# Single substitutions in an antibody Fv designed against Ribonuclease 3

The target is the RNase III domain of Ribonuclease 3 from *Bordetella pertussis*.

Target sequence: LATLETRLDHRFGDKALLEQALTHRSHGARHNERLEFLGDSVLNFVVAAMLFERYGKLDEGDLSRLRANLVKQASLADIAQRLDLSQYLRLGEGELKSGGFRRPSILADTVEALFGAVFLDAG

Starting Fv, with each chain numbered sequentially: VH: EVQLVQSGAEVKKPGASVKVSCKASGYTFEEYNIHWVRQAPGQGLEWIGGINPYLRRAVYRRKFQGRVTMTADTSTSTVYMELSSLRSEDTAVYYCARLSLSASLGVWGQGTLVTVSS VL: DVQVTQSPSSLSASVGDRVTITCRSSQSSLRFLLLSTTSWYLHKPGKAPQLLIYEASNRASGVPDRFSGSGSGTDFTLTISSLQPEDFATYYCMQDFRTRPTFGQGTKVEIK

The predicted pose of the binder on its target:
Amino acid sequence: LATLETRLDHRFGDKALLEQALTHRSHGARHNERLEFLGDSVLNFVVAAMLFERYGKLDEGDLSRLRANLVKQASLADIAQRLDLSQYLRLGEGELKSGGFRRPSILADTVEALFGAVFLDAG
Amino acid sequence: EVQLVQSGAEVKKPGASVKVSCKASGYTFEEYNIHWVRQAPGQGLEWIGGINPYLRRAVYRRKFQGRVTMTADTSTSTVYMELSSLRSEDTAVYYCARLSLSASLGVWGQGTLVTVSS
Amino acid sequence: DVQVTQSPSSLSASVGDRVTITCRSSQSSLRFLLLSTTSWYLHKPGKAPQLLIYEASNRASGVPDRFSGSGSGTDFTLTISSLQPEDFATYYCMQDFRTRPTFGQGTKVEIK
């Protein structure tokens, strides 16, 4: 919704993209897995570009470790909690009953899907 | 030991320019960015800008855009900050500091007092 | 640029007191949460600033256990559990986002 768009620093022109990013496969056919795929690449690019500018000529090993720490599942799940994403997730009944809205893998995938959705909407 | 050693105090008149140096030692100069931070009397710490010595690219706080230039000389492992069109409110101690892998300023120069008076 | 606000601006305390300083960011976007980091500094007149806490909660080398940092997102706290004579100084939080650090306005801790 508008609160989430403010937290993302993005107003969606295509609201369906935002809804799709928040939709787990358990809920329906228009789910976020392809957005997650795209978003993984967008996320890695954003982090790599930031690291490239933030630091001078660090060796590849240091850059790879720094990037991995920022994009790992635990880090993304933490961001999802700070964004309060659980309230916006669309889950199927079985997944909802099993506490899927708190599951780190689902939360992390949603963050990646949001990066993908913002990228597509912003053009 | 990682060190940043700055040039000495300067006294300038309004409208002049000042160029402060920051010589790095004890690490590979091009691997880490150098940032500049100042403190005017009675004021807090204020970030001015930073330079990536490998890319030779600087980012400046918007307030200083157009008046500040940061450069790096890899042959001497030295970063320079030049501030132009000086005003009395530019009187401050100017620090250089190295950005660590944790994105914190762990190593600082000793500071350079710049006094702007008519 | 990100706005960073510390509270309080100053305080008076005695040796042995517990001191709490807060730091709040104006920014809460997805990119800010992913890419930003928070650190705390001690600054005394005539000396360079000294790093106390990096990555919100990690003590820098040589920093006593009485200093601790906590918080996440946009709200961060520095705590001094038992104030010592050498701790009377000005404290700053700094948030780095996209290689653009921003300092809070500072908190002066004065002897009562």
């Amino acid at each position: 919704l508008a609160t989430l768009e403010t937290r993302l620093d993005h107003r969606f022109g295509d609201k369906a993209l935002l809804e799709q990013a928040l939709t787990h496969r358990s809920h329906g056919a228009r789910h976020n897995e392809r957005l997650e795929f795209l978003g993984d690449s967008v996320l890695n690019f954003v982090v790599a570009a930031m690291l490239f500018e933030r630091y001078g000529k660090l060796d590849e090993g240091d850059l790879s470790r720094l990037r991995a720490n920022l994009v790992k599942q635990a880090s993304l799940a933490d961001i999802a909690q700070r964004l309060d994403l659980s309230q916006y997730l669309r889950l199927g009944e079985g997944e909802l009953k099993s506490g899927g809205f708190r599951r780190p893998s689902i939360l992390a995938d949603t963050v990646e899907a949001l990066f993908g959705a913002v990228f597509l909407d912003a053009g | 030991e990682v060190q940043l050693v700055q040039s000495g105090a300067e006294v300038k008149k309004p409208g002049a320019s000042v160029k402060v140096s920051c010589k790095a030692s004890g690490y590979t100069f091009e691997e880490y960015n150098i940032h500049w931070v100042r403190q005017a009397p009675g004021q807090g710490l204020e970030w001015i800008g930073g330079i990536n010595p490998y890319l030779r690219r600087a980012v400046y706080r918007r307030k200083f855009q157009g008046r500040v230039t940061m450069t790096a000389d890899t042959s001497t492992s030295t970063v320079y900050m030049e501030l132009s069109s000086l005003r009395s409110e530019d009187t401050a101690v100017y620090y250089c500091a190295r950005l660590s892998l944790s994105a914190s300023l762990g190593v600082w120069g000793q500071g350079t007092l710049v006094t702007v008076s008519s | 640029d990100v706005q960073v606000t510390q509270s309080p601006s100053s305080l008076s305390a005695s040796v042995g007191d517990r001191v709490t300083i807060t730091c709040r960011s104006s920014q809460s976007s997805l990119r800010f949460l992913l890419l930003s980091t928070t650190s705390w500094y001690l600054h005394k007149p005539g000396k360079a600033p000294q790093l106390l806490i990096y990555e919100a909660s990690n003590r820098a080398s040589g920093v006593p256990d009485r200093f601790s940092g906590s918080g996440s997102g946009t709200d961060f706290t520095l705590t001094i559990s038992s104030l010592q004579p050498e701790d009377f100084a000005t404290y700053y939080c700094m948030q780095d986002f996209r290689t653009r650090p921003t300092f809070g306005q500072g908190t002066k801790v004065e002897i009562k």

All structures and substitution effects described here are computational predictions, not experimental measurements.

1. Heavy-chain Tyr54Ser, in CDR-H2, leaves predicted affinity essentially unchanged. Serine lies against target Gly56 and Lys57 as tyrosine does, which suggests that this part of the target loop does not require an aromatic partner. Elsewhere, light-chain framework residue Ser72 loses contact with target Arg82. The starting design remains the parent sequence, meaning the best design so far, on which the next step is made.

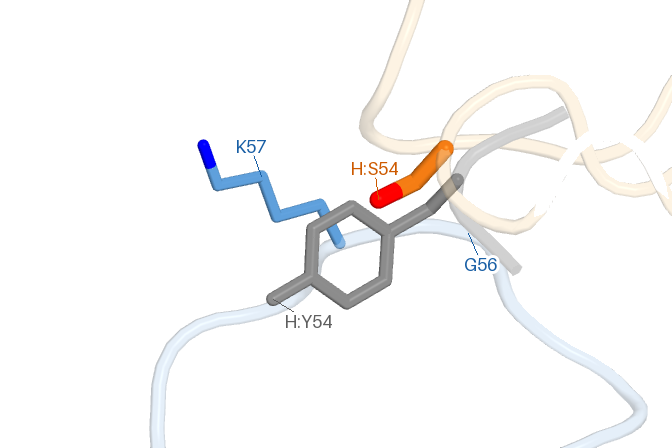
Heavy-chain Tyr54Ser beside target Gly56 and Lys57, with the old side chain in gray, the new one in orange and target residues in blue. Each close-up shows one of several predicted models, with close polar atoms joined by dashes; the text follows the consensus of the predictions, so the two can differ.

2. With light-chain Leu34Gly, in CDR-L1, predicted affinity falls. The leucine rests on a hydrophobic surface formed by the helical target residues Leu43, Val47, Ile79 and Phe115. The glycine variant cannot be placed reliably, so its contacts are unknown. Removing the side chain probably sacrifices nonpolar burial and may also make the loop more flexible. Leucine is retained.

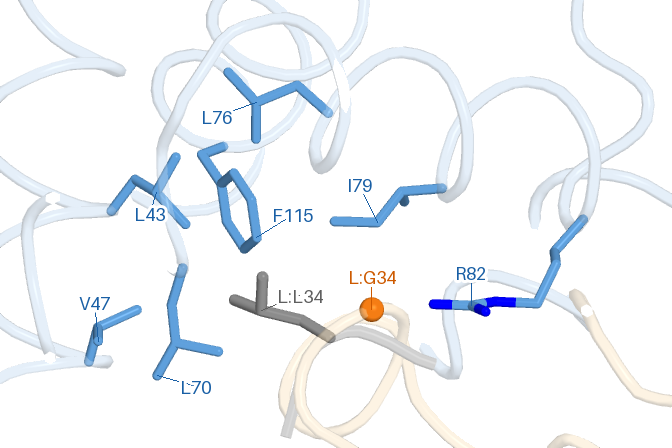
Light-chain Leu34Gly among target residues including Leu43, Val47, Ile79 and Phe115.

3. Light-chain Arg98Lys, in CDR-L3, raises predicted affinity and enters the parent sequence. The substitution preserves the positive charge while exchanging a broad guanidinium group for a smaller amine. Neither residue contacts the target consistently at this step, so the contacts do not explain the gain.

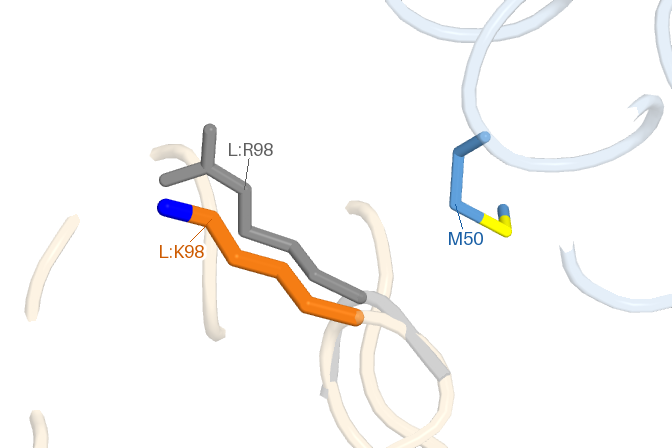
Light-chain Arg98Lys shown with target Met50.

4. Predicted affinity falls with light-chain Phe32Tyr, in CDR-L1. The added hydroxyl makes the ring more polar, but neither side chain maintains an interaction with the target, and the cause of the decline is unresolved. The parent sequence keeps phenylalanine.

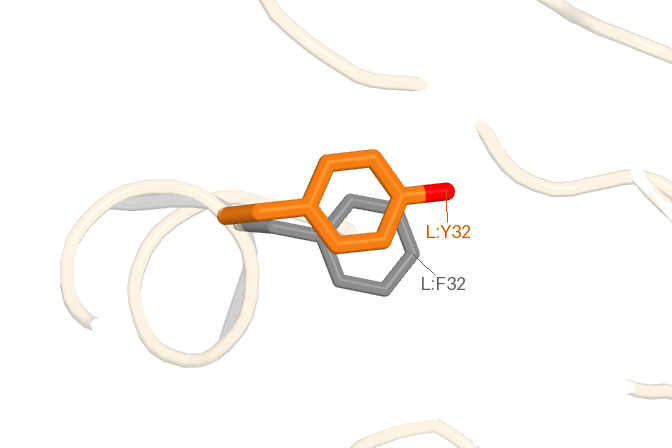
Light-chain Phe32Tyr, with no target residue near enough to be drawn.

5. Light-chain Arg31Trp, also in CDR-L1, has little effect on predicted affinity. Arginine lies against target Val46, whereas the indole also reaches Val42, Leu43 and Phe115. Its neighbours change too: light-chain Leu30 gains target Leu114 but loses Leu83 and its backbone hydrogen bond to Arg7, while light-chain Leu34 loses target Val47. The wider hydrophobic coverage may be offset by these losses along the loop. The substitution is not carried forward.

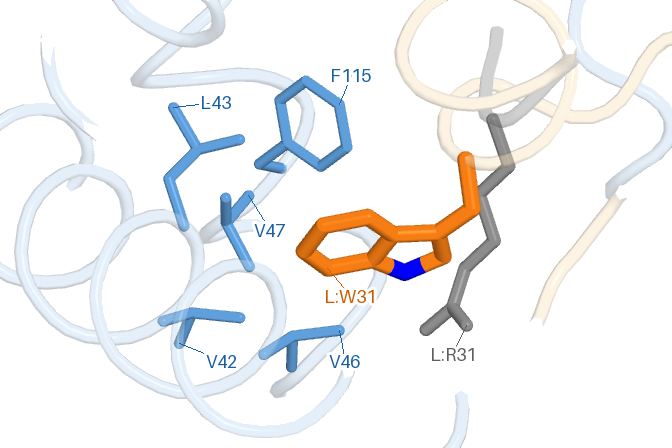
Light-chain Arg31Trp with target Val42, Leu43, Val46, Val47 and Phe115.

6. On introducing heavy-chain Ser100Asp in CDR-H3, predicted affinity rises, and the variant becomes the parent sequence. Both serine and aspartate only graze target Tyr55. Heavy-chain Asn52 loses its hydrogen bond to the backbone of target Glu53, and heavy-chain Tyr54 loses contact with target Gly56. These changes do not account for the improvement. The new negative charge might complement the basic residues of this target loop from a distance, but that is conjecture.

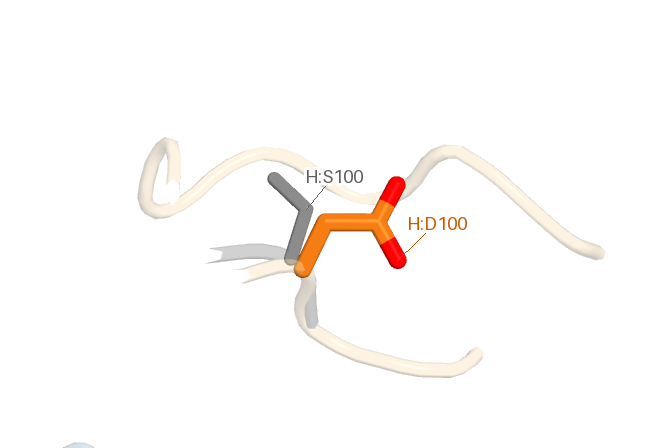
Heavy-chain Ser100Asp, with no target residue within drawing range.

7. Heavy-chain Asn33Phe, in CDR-H1, lowers predicted affinity. Asparagine hydrogen-bonds to the backbone of target Glu53, Arg54 and Gly56 and sits against Tyr55, whereas phenylalanine merely leans on Arg54. Among other shifts, heavy-chain Glu30 gains a salt bridge to target Lys57, and heavy-chain Asn52 loses its bond to the target Tyr55 backbone. The likely cost is that a nonpolar ring cannot satisfy the peptide groups of the target loop. Asparagine stays.

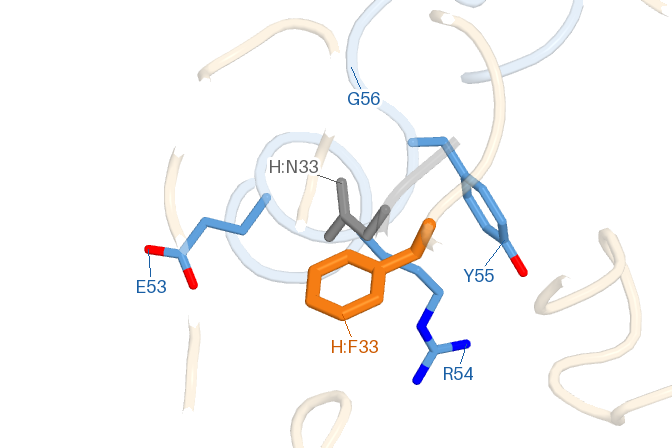
Heavy-chain Asn33Phe facing target Glu53, Arg54, Tyr55 and Gly56.

8. At the same position, heavy-chain Asn33Ser causes predicted affinity to fall. Serine keeps the hydrogen bond to the target Arg54 backbone but loses those to Glu53 and Gly56, along with the Tyr55 contact. New bonds from heavy-chain Asn52 and Asp100 to the same loop evidently do not compensate. Together with step 7, this suggests that the site favors the reach and multiple bonding groups of an amide, and the parent sequence is unchanged.

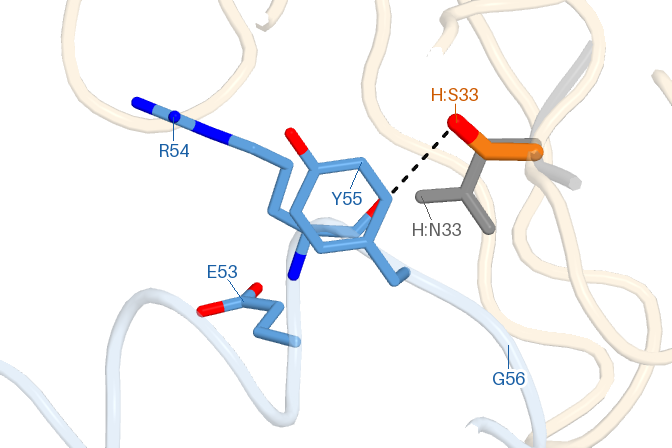
Heavy-chain Asn33Ser alongside target Glu53, Arg54, Tyr55 and Gly56.

9. With light-chain Asp96Tyr, in CDR-L3, predicted affinity falls. Aspartate forms a salt bridge and a backbone hydrogen bond with target Arg54, and tyrosine replaces these with packing. Light-chain Lys98 gains a backbone bond to that arginine, and the heavy-chain contacts lost in step 6 return. However, light-chain Leu34 and Leu35 lose target Leu43 and Val47, respectively, so the bulky ring may disturb the adjoining hydrophobic interface. Tyrosine is not adopted.

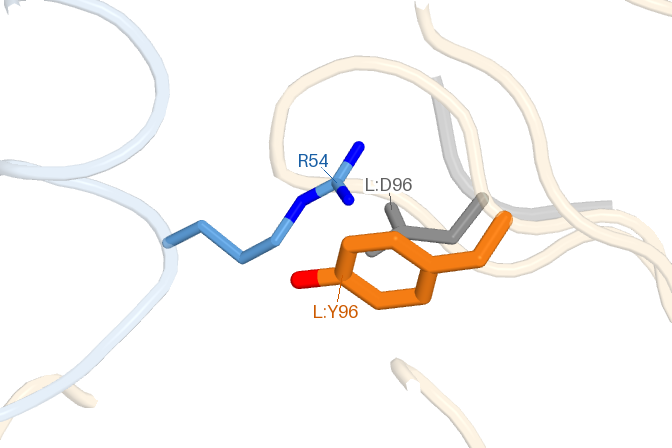
Light-chain Asp96Tyr next to target Arg54.

10. Light-chain Gln27His, in CDR-L1, lowers predicted affinity and is set aside. Glutamine has no persistent target partner, and histidine only brushes target Asp9. The adjacent light-chain Ser28 loses its backbone hydrogen bond to target Arg7, suggesting that the imidazole shifts this stretch of the loop for little return.

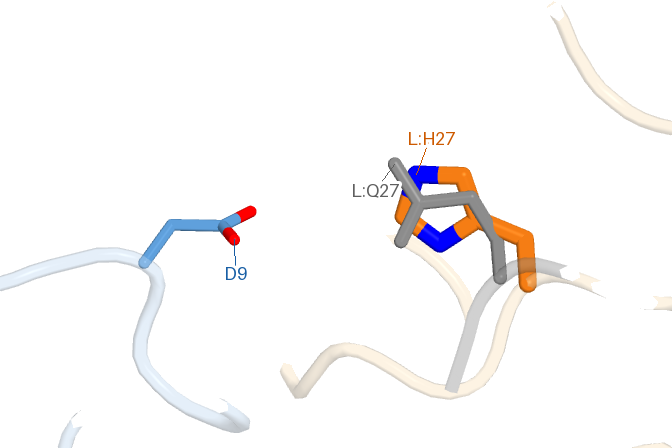
Light-chain Gln27His near target Asp9.

11. Predicted affinity falls after light-chain Thr37Tyr, in CDR-L1. Threonine makes marginal contact with target Arg54, whereas tyrosine packs against it, and heavy-chain Tyr54 regains target Gly56. The added contacts do not explain the decline, although a large ring may be difficult to accommodate beside the arginine. Threonine is kept.

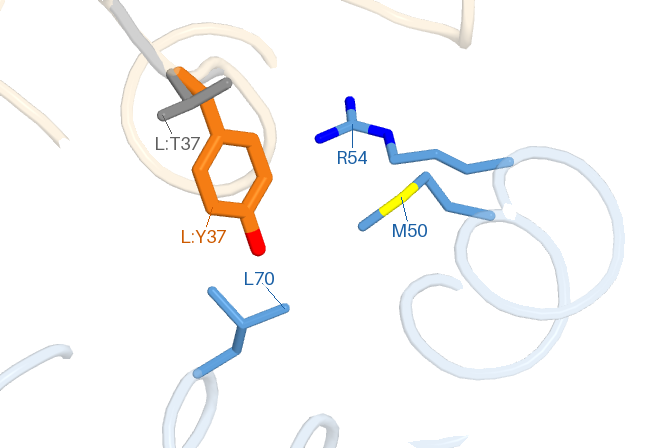
Light-chain Thr37Tyr with target Met50, Arg54 and Leu70.

12. Light-chain Ser29Met, in CDR-L1, produces a large fall in predicted affinity. Serine lightly touches target Arg7 and Asp9, while methionine settles against Asp9, a poor chemical match for a nonpolar side chain. Light-chain Ser28 loses its backbone bond to target Arg7, and light-chain Arg31 and Leu34 lose target Val46 and Leu43, respectively. The longer side chain plausibly unseats the loop, and serine remains in the parent sequence.

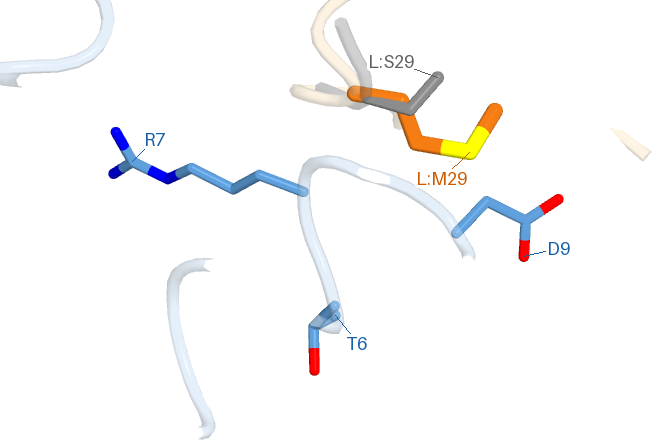
Light-chain Ser29Met beside target Thr6, Arg7 and Asp9.

13. With light-chain Asp96Leu, in CDR-L3, predicted affinity rises sharply, giving a new parent sequence. Like tyrosine in step 9, leucine trades the salt bridge and backbone hydrogen bond with target Arg54 for packing, and the same heavy-chain contacts return. Here, however, light-chain Leu34 and Leu35 keep their hydrophobic partners, and Leu35 gains target Val46 as light-chain Arg31 loses it. Heavy-chain Ala103 also loses contact with target Arg54. One interpretation is that leucine avoids the cost of stripping water from a carboxylate while fitting a space that suits tyrosine less well.

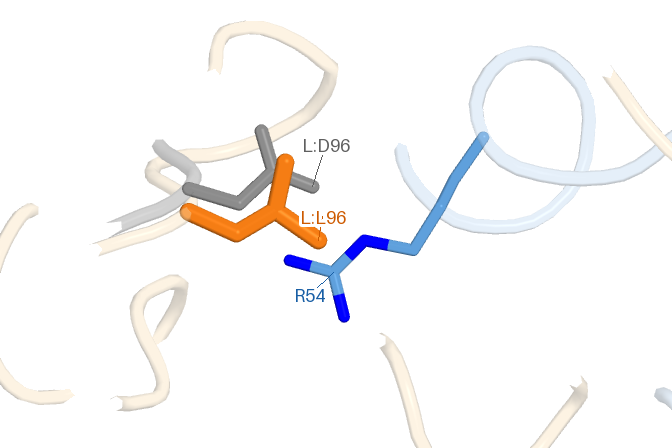
Light-chain Asp96Leu next to target Arg54.

14. Heavy-chain Arg57Asn, in CDR-H2, leaves predicted affinity about level. The salt bridge to target Glu53 disappears, and asparagine forms no lasting contact in its place. The ion pair therefore seems to contribute little net benefit, as is common where water competes for both charges. The parent sequence retains arginine.

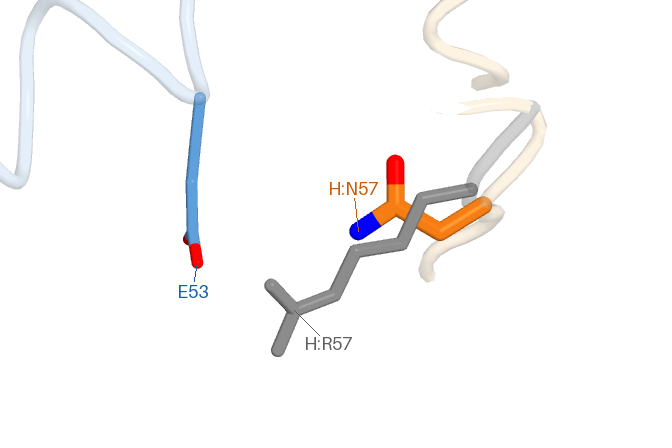
Heavy-chain Arg57Asn shown with target Glu53.

15. Predicted affinity holds steady with light-chain Thr99Val, in CDR-L3. These similarly shaped, branched side chains both rest against target Glu53 and Arg54, implying that shape matters more here than the threonine hydroxyl. The substitution is not taken forward.

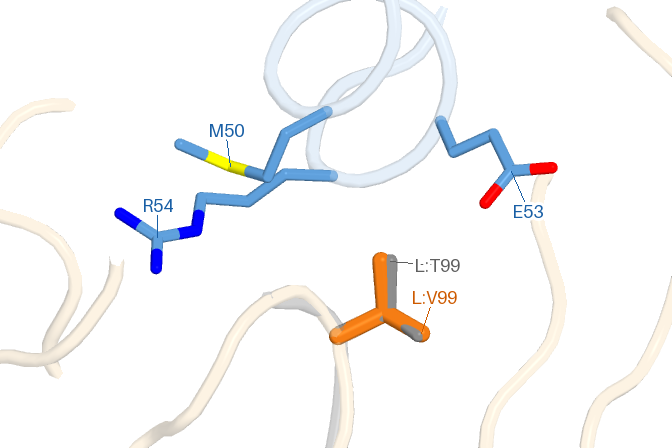
Light-chain Thr99Val with target Met50, Glu53 and Arg54.

The best design overall is the parent sequence established in step 13, which carries heavy-chain Ser100Asp + light-chain Asp96Leu + light-chain Arg98Lys. Its predicted affinity is far above that of the starting Fv, and its interface is modelled with confidence.

Final sequence: VH: EVQLVQSGAEVKKPGASVKVSCKASGYTFEEYNIHWVRQAPGQGLEWIGGINPYLRRAVYRRKFQGRVTMTADTSTSTVYMELSSLRSEDTAVYYCARLDLSASLGVWGQGTLVTVSS VL: DVQVTQSPSSLSASVGDRVTITCRSSQSSLRFLLLSTTSWYLHKPGKAPQLLIYEASNRASGVPDRFSGSGSGTDFTLTISSLQPEDFATYYCMQLFKTRPTFGQGTKVEIK

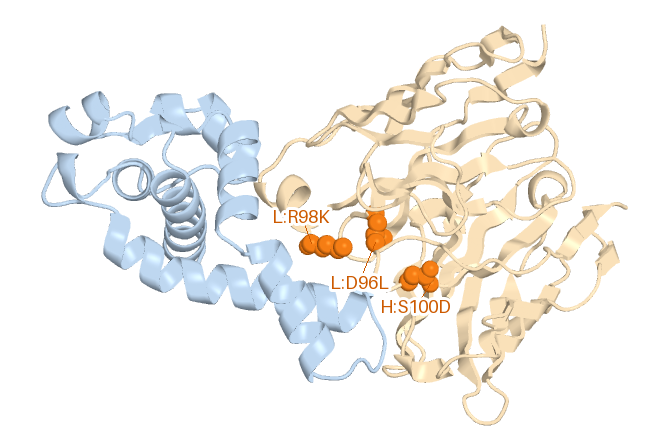
The whole final complex, with the target in pale blue, the binder in pale orange and side chains that differ from the start as orange spheres.

The predictions favor a binder that combines hydrophobic packing on the target's helices with hydrogen bonding to its backbone. Light-chain Leu30, Leu33, Leu34 and Leu35 cover a surface that includes target Leu8, Leu43, Val47, Met50, Ile79, Leu83 and Phe115. Of these binder leucines, only Leu34 is tested directly, and it is preferred to glycine. The target backbone from Glu53 to Lys57 is held by heavy-chain Glu30, Glu31, Asn33, Asn52, Leu101 and Ala103, with asparagine favored over both phenylalanine and serine at position 33.

Beside target Arg54, the predictions favor a medium-sized aliphatic side chain at light-chain position 96, even at the expense of a salt bridge. They also favor heavy-chain Asp100 and light-chain Lys98 for less certain reasons, although in the final model the lysine touches target Met50 and makes a backbone hydrogen bond to Arg54. Heavy-chain positions 54 and 57 and light-chain positions 31 and 99 tolerate the alternatives tried. In the light chain, the predictions argue against tyrosine at positions 32, 37 and 96 and histidine at 27, and most strongly against replacing the small Ser29 with methionine.